Engineer: A methionine flanked by a leucine and a run of glutamates marks this site on the HPt domain-containing protein from Gammaproteobacteria bacterium.

The target sequence is: MTSTTPTGIDLELFTEMQELMEEEFSPLVETYLEDTPKLLAEINNAVASDSVDLSALASAAHQLKSTSASLGFTDLEKHAETMERIGLATIAGDPAPSYQAAQLSYSQLRLFLEGHLT

The starting 82-residue minibinder is: DEEFRRLAGSYSAFLRALLKRRRESPNRELVKEAIKAYVKVIIYGKSPEEMELIEKLMLEFLERGDDEILRKIVEITAEILR

Backbone model:
Amino acid sequence: MTSTTPTGIDLELFTEMQELMEEEFSPLVETYLEDTPKLLAEINNAVASDSVDLSALASAAHQLKSTSASLGFTDLEKHAETMERIGLATIAGDPAPSYQAAQLSYSQLRLFLEGHLT
Amino acid sequence: DEEFRRLAGSYSAFLRALLKRRRESPNRELVKEAIKAYVKVIIYGKSPEEMELIEKLMLEFLERGDDEILRKIVEITAEILR
């Protein structure tokens, strides 16, 4: 029994999705792990511009939000929503803190998934 | 747009609503197939437009409960992922 379940994952939803998808679940997770670092890099590039590329930010953040939510990764989903709203100009703010939180959440999530899959 | 924001900001709650609807629906297998199709488009899809389309259709299903929307989701997914 592990005592260190990360707080940013809805384990009930994750487990229900695993049961629903059956053998199709592992390829979904593998694709998520391959694509999410690329999405985070796109977000980083958008926020590193002299003037933040709001359209690119919103697009990559929406993808991160939707894919994370599908697997129950609620911490990443929340940070991605904040960045999406900044990119859509529905809230004001600097996206850098949310990007840094998303990177941290993804690092913890990757460790969880690697431990869970082994 | 507060309601869309609430649903969009918590897709995990959105998916829980869909899974509950599946257990309660007389058309359980259609709901299951539509949820699987939705998730595959979200994760495997390469187009923001296709992602937005499937998201809008599933949200409309939650609002209206019309099983024809579920059939449309399954059909469109087959086209997208071919």

How does it sit?

Analyst: Binder helices 2 and 3 cover a largely helical surface, where the target's Met21, Leu20 and Leu28 lie among acids such as Glu16 and Glu24. Every structure and verdict on binding here comes from computation, not experiment.

Engineer: Taking the start as the current lead, what do the binder mutations S12E, L15A and E55A do?

Analyst: Predicted affinity falls. On helix 2, Glu12 brings negative charge near the target's Asp10 and Glu77, and Ala15 loses leucine's contact with target Ser70. On helix 4, Ala55 gives up hydrogen bonds to target His62 and Ser66. Repulsion and lost contacts may both contribute.

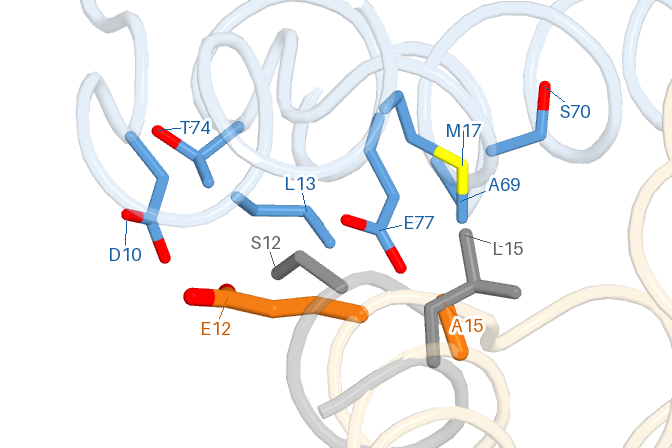
S12E and L15A near target Asp10, Ser70 and Glu77, with old side chains gray, new ones orange and target residues blue. In every panel, a dashed line is a polar contact in that particular model; only those that persist from model to model count as bonds in the text.

Engineer: What about K40Y, I42L and I43T, all on helix 3?

Analyst: This candidate ranks far worse and docks differently. Tyr40 trades lysine's salt bridge with target Glu24 for a hydrogen bond to target Asp35. Positions 42 and 43 disengage, including Ile43's packing against the target's Leu28, Thr31, Thr67 and Leu71. Small, polar threonine probably suits that hydrophobic patch poorly.

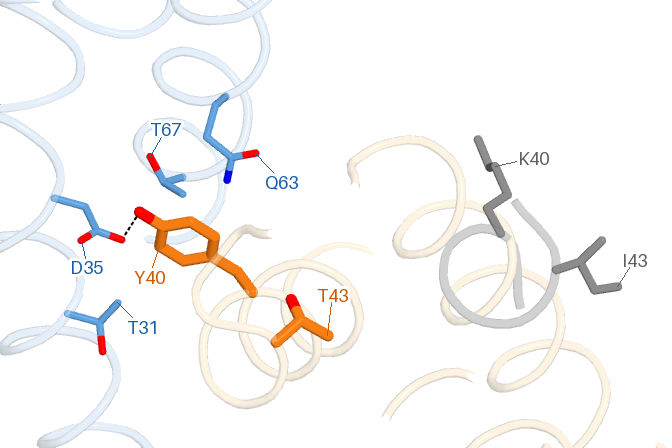
K40Y and I43T near target Thr31, Asp35 and Thr67, with the old binder laid onto the new pose.

Engineer: And R22Y and R23H on helix 2, with I42T?

Analyst: Predicted affinity is essentially unchanged, so the start stays. Tyr22 touches target Leu20 as arginine does, His23 adds a hydrogen bond to target Glu16, and Thr42 shifts from the target's Ser66 and Thr67 to Ser70.

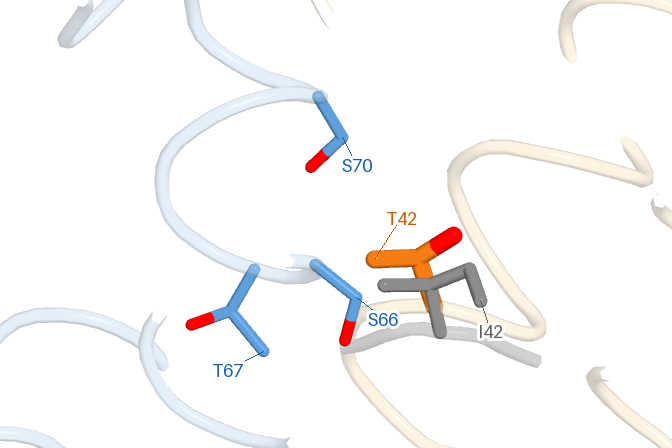
I42T beside target Ser66, Thr67 and Ser70.

Engineer: How do R16T on helix 2, I42R and E55D fare?

Analyst: They rank about level and are not kept. Thr16 drops a salt bridge to target Asp10, Arg42 only grazes the target, and Asp55 loses glutamate's hydrogen bonds. New packing by binder residues 11, 12 and 19 may compensate.

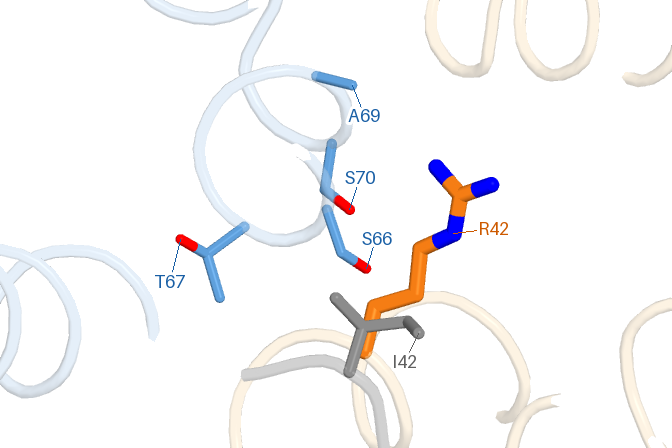
I42R near target Ser66, Thr67 and Ser70.

Engineer: What follows from Y11R and S12R on helix 2, plus K36R on helix 3?

Analyst: Predicted affinity is higher, and this becomes the current lead. Arg11 exchanges tyrosine's broader packing for a hydrogen bond to target Ser66. Arg12, where serine hardly reaches, packs against the target's Leu13 and Thr74 and pairs with Glu77. Arg36 retains lysine's salt bridge to target Glu24 and adds hydrogen bonds to the backbone of Leu20 and Met21. Arginine's reach and multiple donors plausibly suit this acidic surface, though no single mutation can take the credit.

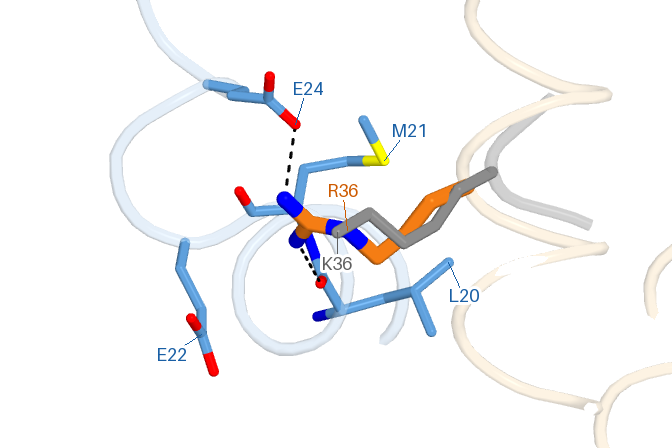
K36R beside target Leu20, Met21 and Glu24.

Engineer: From there, what about R11S, with I35F and I42G on helix 3?

Analyst: That is a poorer predicted binder. Phe35 extends isoleucine's contact with target Leu20 to Leu13 and Met17, but Ser11 loses the hydrogen bond to target Ser66, and Gly42 has no side chain to lay against target Thr67 and Ser70. Those losses may outweigh the added packing.

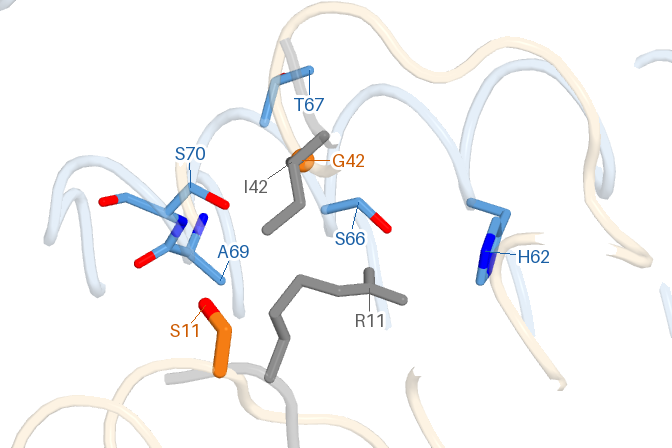
R11S and I42G near target Ser66, Thr67 and Ser70.

Engineer: And R16N, R36F and I42Y?

Analyst: Predicted affinity falls sharply. Asn16 gives up salt bridges to the target's Asp10 and Glu12. Phe36 still touches target Met21, but its ring offers neither charge for Glu24 nor hydrogen bonds for the backbone. Tyr42 moves to target Ser66. The missing polar contacts are a likely cause.

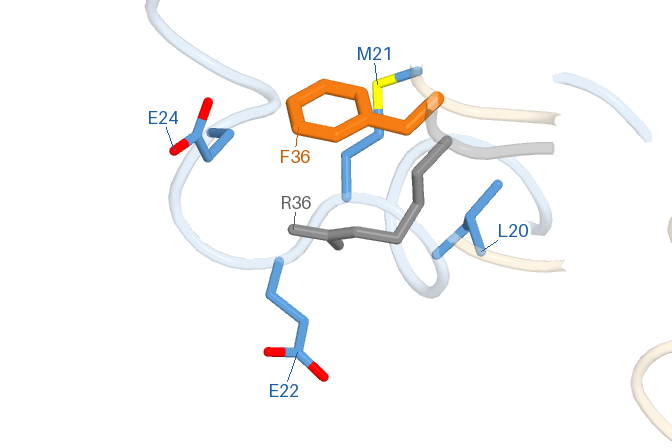
R36F beside target Leu20, Met21 and Glu24.

Engineer: What of R12L, Y44F on helix 3 and K46L in the following loop?

Analyst: The candidate ranks much worse. Leu12 cannot pair with target Glu77 and makes little contact. Phe44 keeps tyrosine's packing on the target's Leu28 and Thr31 but loses its backbone hydrogen bond, while Leu46 loses a faint contact with target Asp35. Removing two positive charges probably hurts.

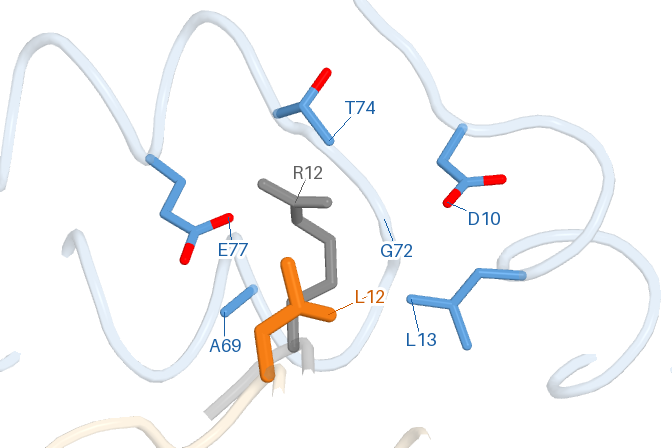
R12L near target Leu13, Thr74 and Glu77.

Engineer: How about R11L, I35R and, on helix 4, M51H?

Analyst: This is expected to be a far weaker binder, with no reliable placement on the target. Leucine cannot supply Arg11's hydrogen bond, and arginine puts charge where Ile35 meets target Leu20, but these explanations are guesses. Met51 has no stable contact to lose.

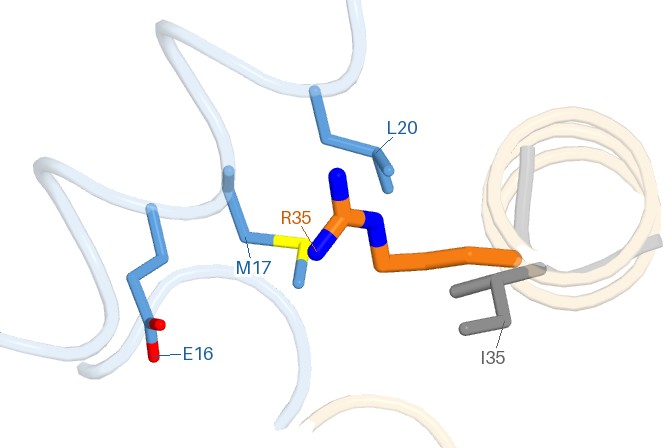
I35R near target Met17 and Leu20, with the variant laid onto the earlier design's pose.

Engineer: What happens with R11Y, R23Q and R36Q?

Analyst: Predicted affinity is lower. Tyr11 hydrogen-bonds to target His62 instead of Ser66. Gln23 loses a salt bridge to target Glu16, and Gln36 keeps one backbone hydrogen bond but loses the pairing with target Glu24. Neutral donors seem an incomplete substitute for charge.

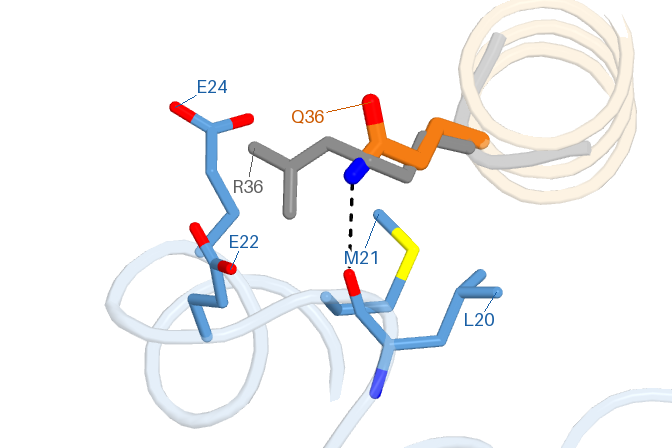
R36Q beside target Leu20, Met21 and Glu24.

Engineer: And R36Y, K40R and K46E?

Analyst: The candidate ranks worse. Tyr36 covers the target's Leu20 and Met21 without arginine's hydrogen bonds or salt bridge. Arg40 still pairs with target Glu24 but leaves Met21, and Glu46 makes no lasting contact. Packing alone appears insufficient at position 36.

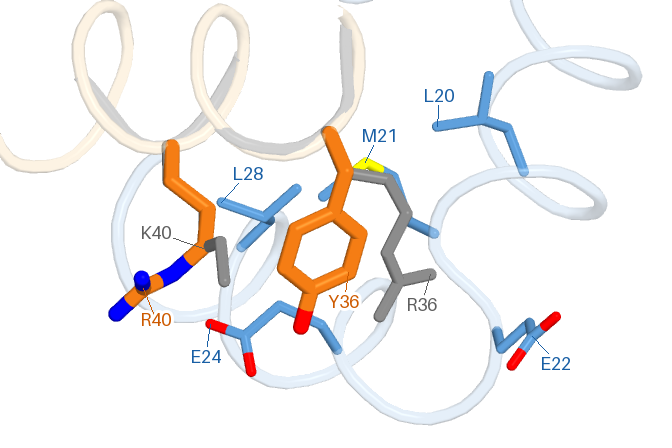
R36Y and K40R near target Leu20, Met21 and Glu24.

Engineer: What do R12K, I43F and Y44N give?

Analyst: A much poorer predicted binder, whose position on the target is uncertain. Lys12 preserves the charge, but Phe43 may be too bulky for isoleucine's place, and Asn44 may be too short to reach target Leu28. No dependable contacts can confirm either idea.

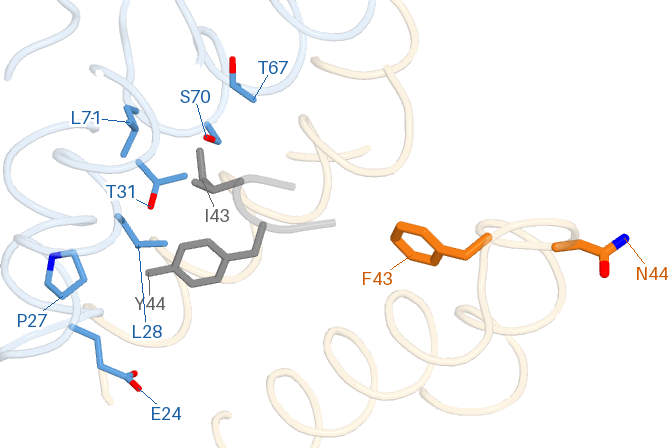
Y44N and I43F near target Leu28, Thr31 and Leu71, with the variant laid onto the earlier design's pose.

Engineer: How do R11M, I35K and K46N compare?

Analyst: Predicted affinity falls steeply, and the binder sits differently. Met11 meets target Met17 rather than Ser66, and Asn46 stays clear of the target. Lys35 leaves isoleucine's packing on target Leu20 for a backbone hydrogen bond and a salt bridge to target Glu22. An attractive new contact can accompany a poorer overall fit.

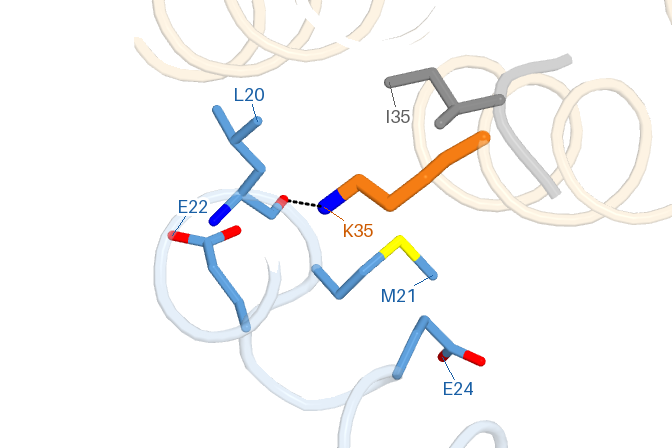
I35K near target Leu20 and Glu22, with the old binder laid onto the new pose.

Engineer: What about L15H, R23K and I43V?

Analyst: They make for a weaker expected binder. His15 adds packing and a backbone hydrogen bond to target Ala69, but Lys23 loses the salt bridge to target Glu16. Val43, one carbon shorter, no longer reaches the target's Thr67 and Leu71, suggesting an underfilled patch. Binder Arg12 also switches from target Glu77 to Asp10.

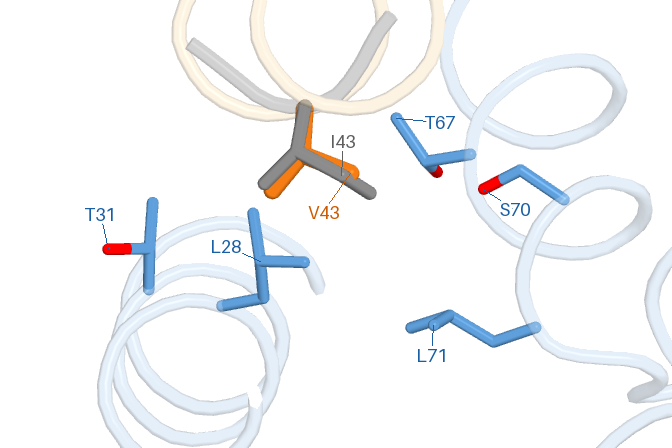
I43V near target Leu28, Thr67 and Leu71.

Engineer: And I35V, R36E and I43M?

Analyst: Predicted affinity is far lower. Val35 still touches target Leu20, and Met43 keeps isoleucine's partners while adding target Tyr32. Glu36, however, puts a negative charge beside target Glu24, making repulsion the likeliest explanation.

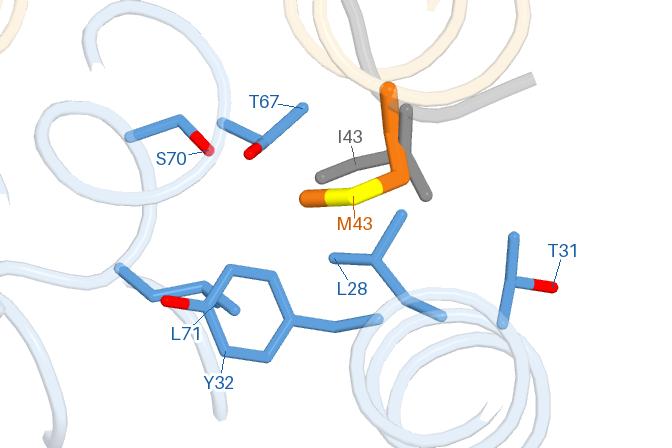
I43M near target Leu28, Tyr32 and Leu71.

Engineer: What comes of R12M, K32R on helix 3 and I43V?

Analyst: This ranks far worse. Arg32 keeps lysine's salt bridge to target Glu22 and adds a backbone hydrogen bond to Leu20. Met12 packs broadly but cannot pair with target Glu77, and Val43 again falls short of target Thr67 and Leu71. Both losses probably matter.

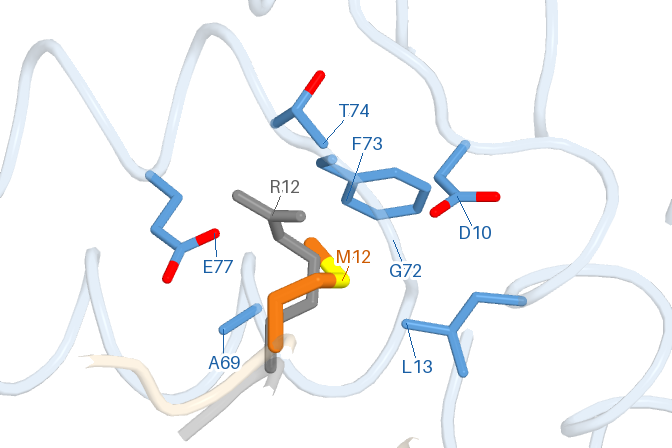
R12M near target Leu13, Thr74 and Glu77.

Engineer: How about Y44R, E55Q and R82Q at the binder's tail?

Analyst: Predicted affinity rises, and this becomes the current lead. Arg44 keeps tyrosine's packing on target Leu28 but loses the backbone hydrogen bond and the Thr31 contact. Positions 55 and 82 have no stable target contact before or after. Binder Lys40 gains packing on the target's Glu24 and Leu28, while Ile43 loses target Thr67. These contacts do not clearly explain the gain, though extra positive charge facing an acidic target may help.

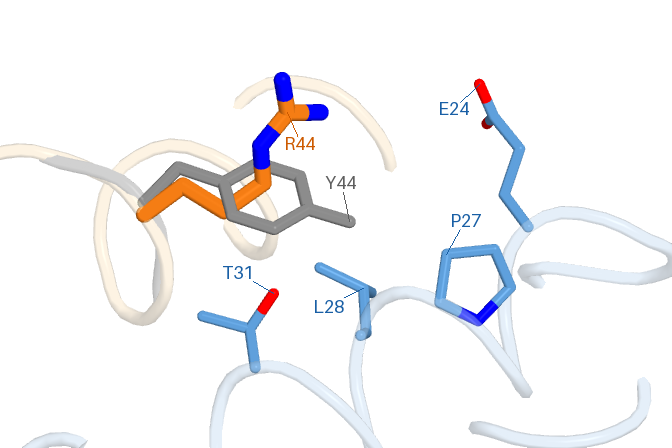
Y44R near target Glu24, Leu28 and Thr31.

Engineer: Which design is best overall?

Analyst: That one, carrying Y11R, S12R, K36R, Y44R, E55Q and R82Q. It ranks far better than the start, and its interface is predicted with confidence.

Its sequence is: DEEFRRLAGSRRAFLRALLKRRRESPNRELVKEAIRAYVKVIIRGKSPEEMELIQKLMLEFLERGDDEILRKIVEITAEILQ

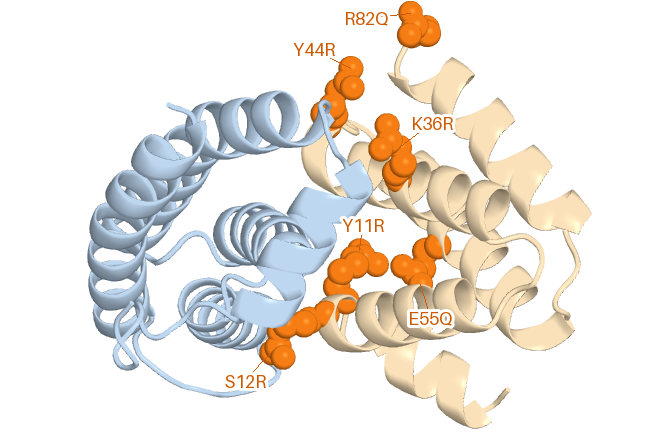
The whole final complex, with the target pale blue, the binder pale orange and side chains differing from the start as orange spheres.

Engineer: So what does this target want from a binder?

Analyst: The predictions favor hydrophobic packing ringed by positive charge, though mutations come in groups, so individual roles are inferred. On helix 3, they favor Ile35 against target Leu20, Val39 against Met21, and Ile43 against Leu28, Thr31 and Leu71. Binder Arg36 and Lys40 combine packing with salt bridges to target Glu24, and Arg36 also grips the backbone. On helix 2, they favor Arg11 at target Ser66, Arg12 at Glu77, and Arg16 and Arg23 facing the nearby acids. Binder position 42 appears to tolerate threonine or arginine, and position 44 accepts arginine. The predictions argue against acidic or neutral replacements for the arginines at 12 and 36, charge at 35, and smaller or aromatic side chains at 43.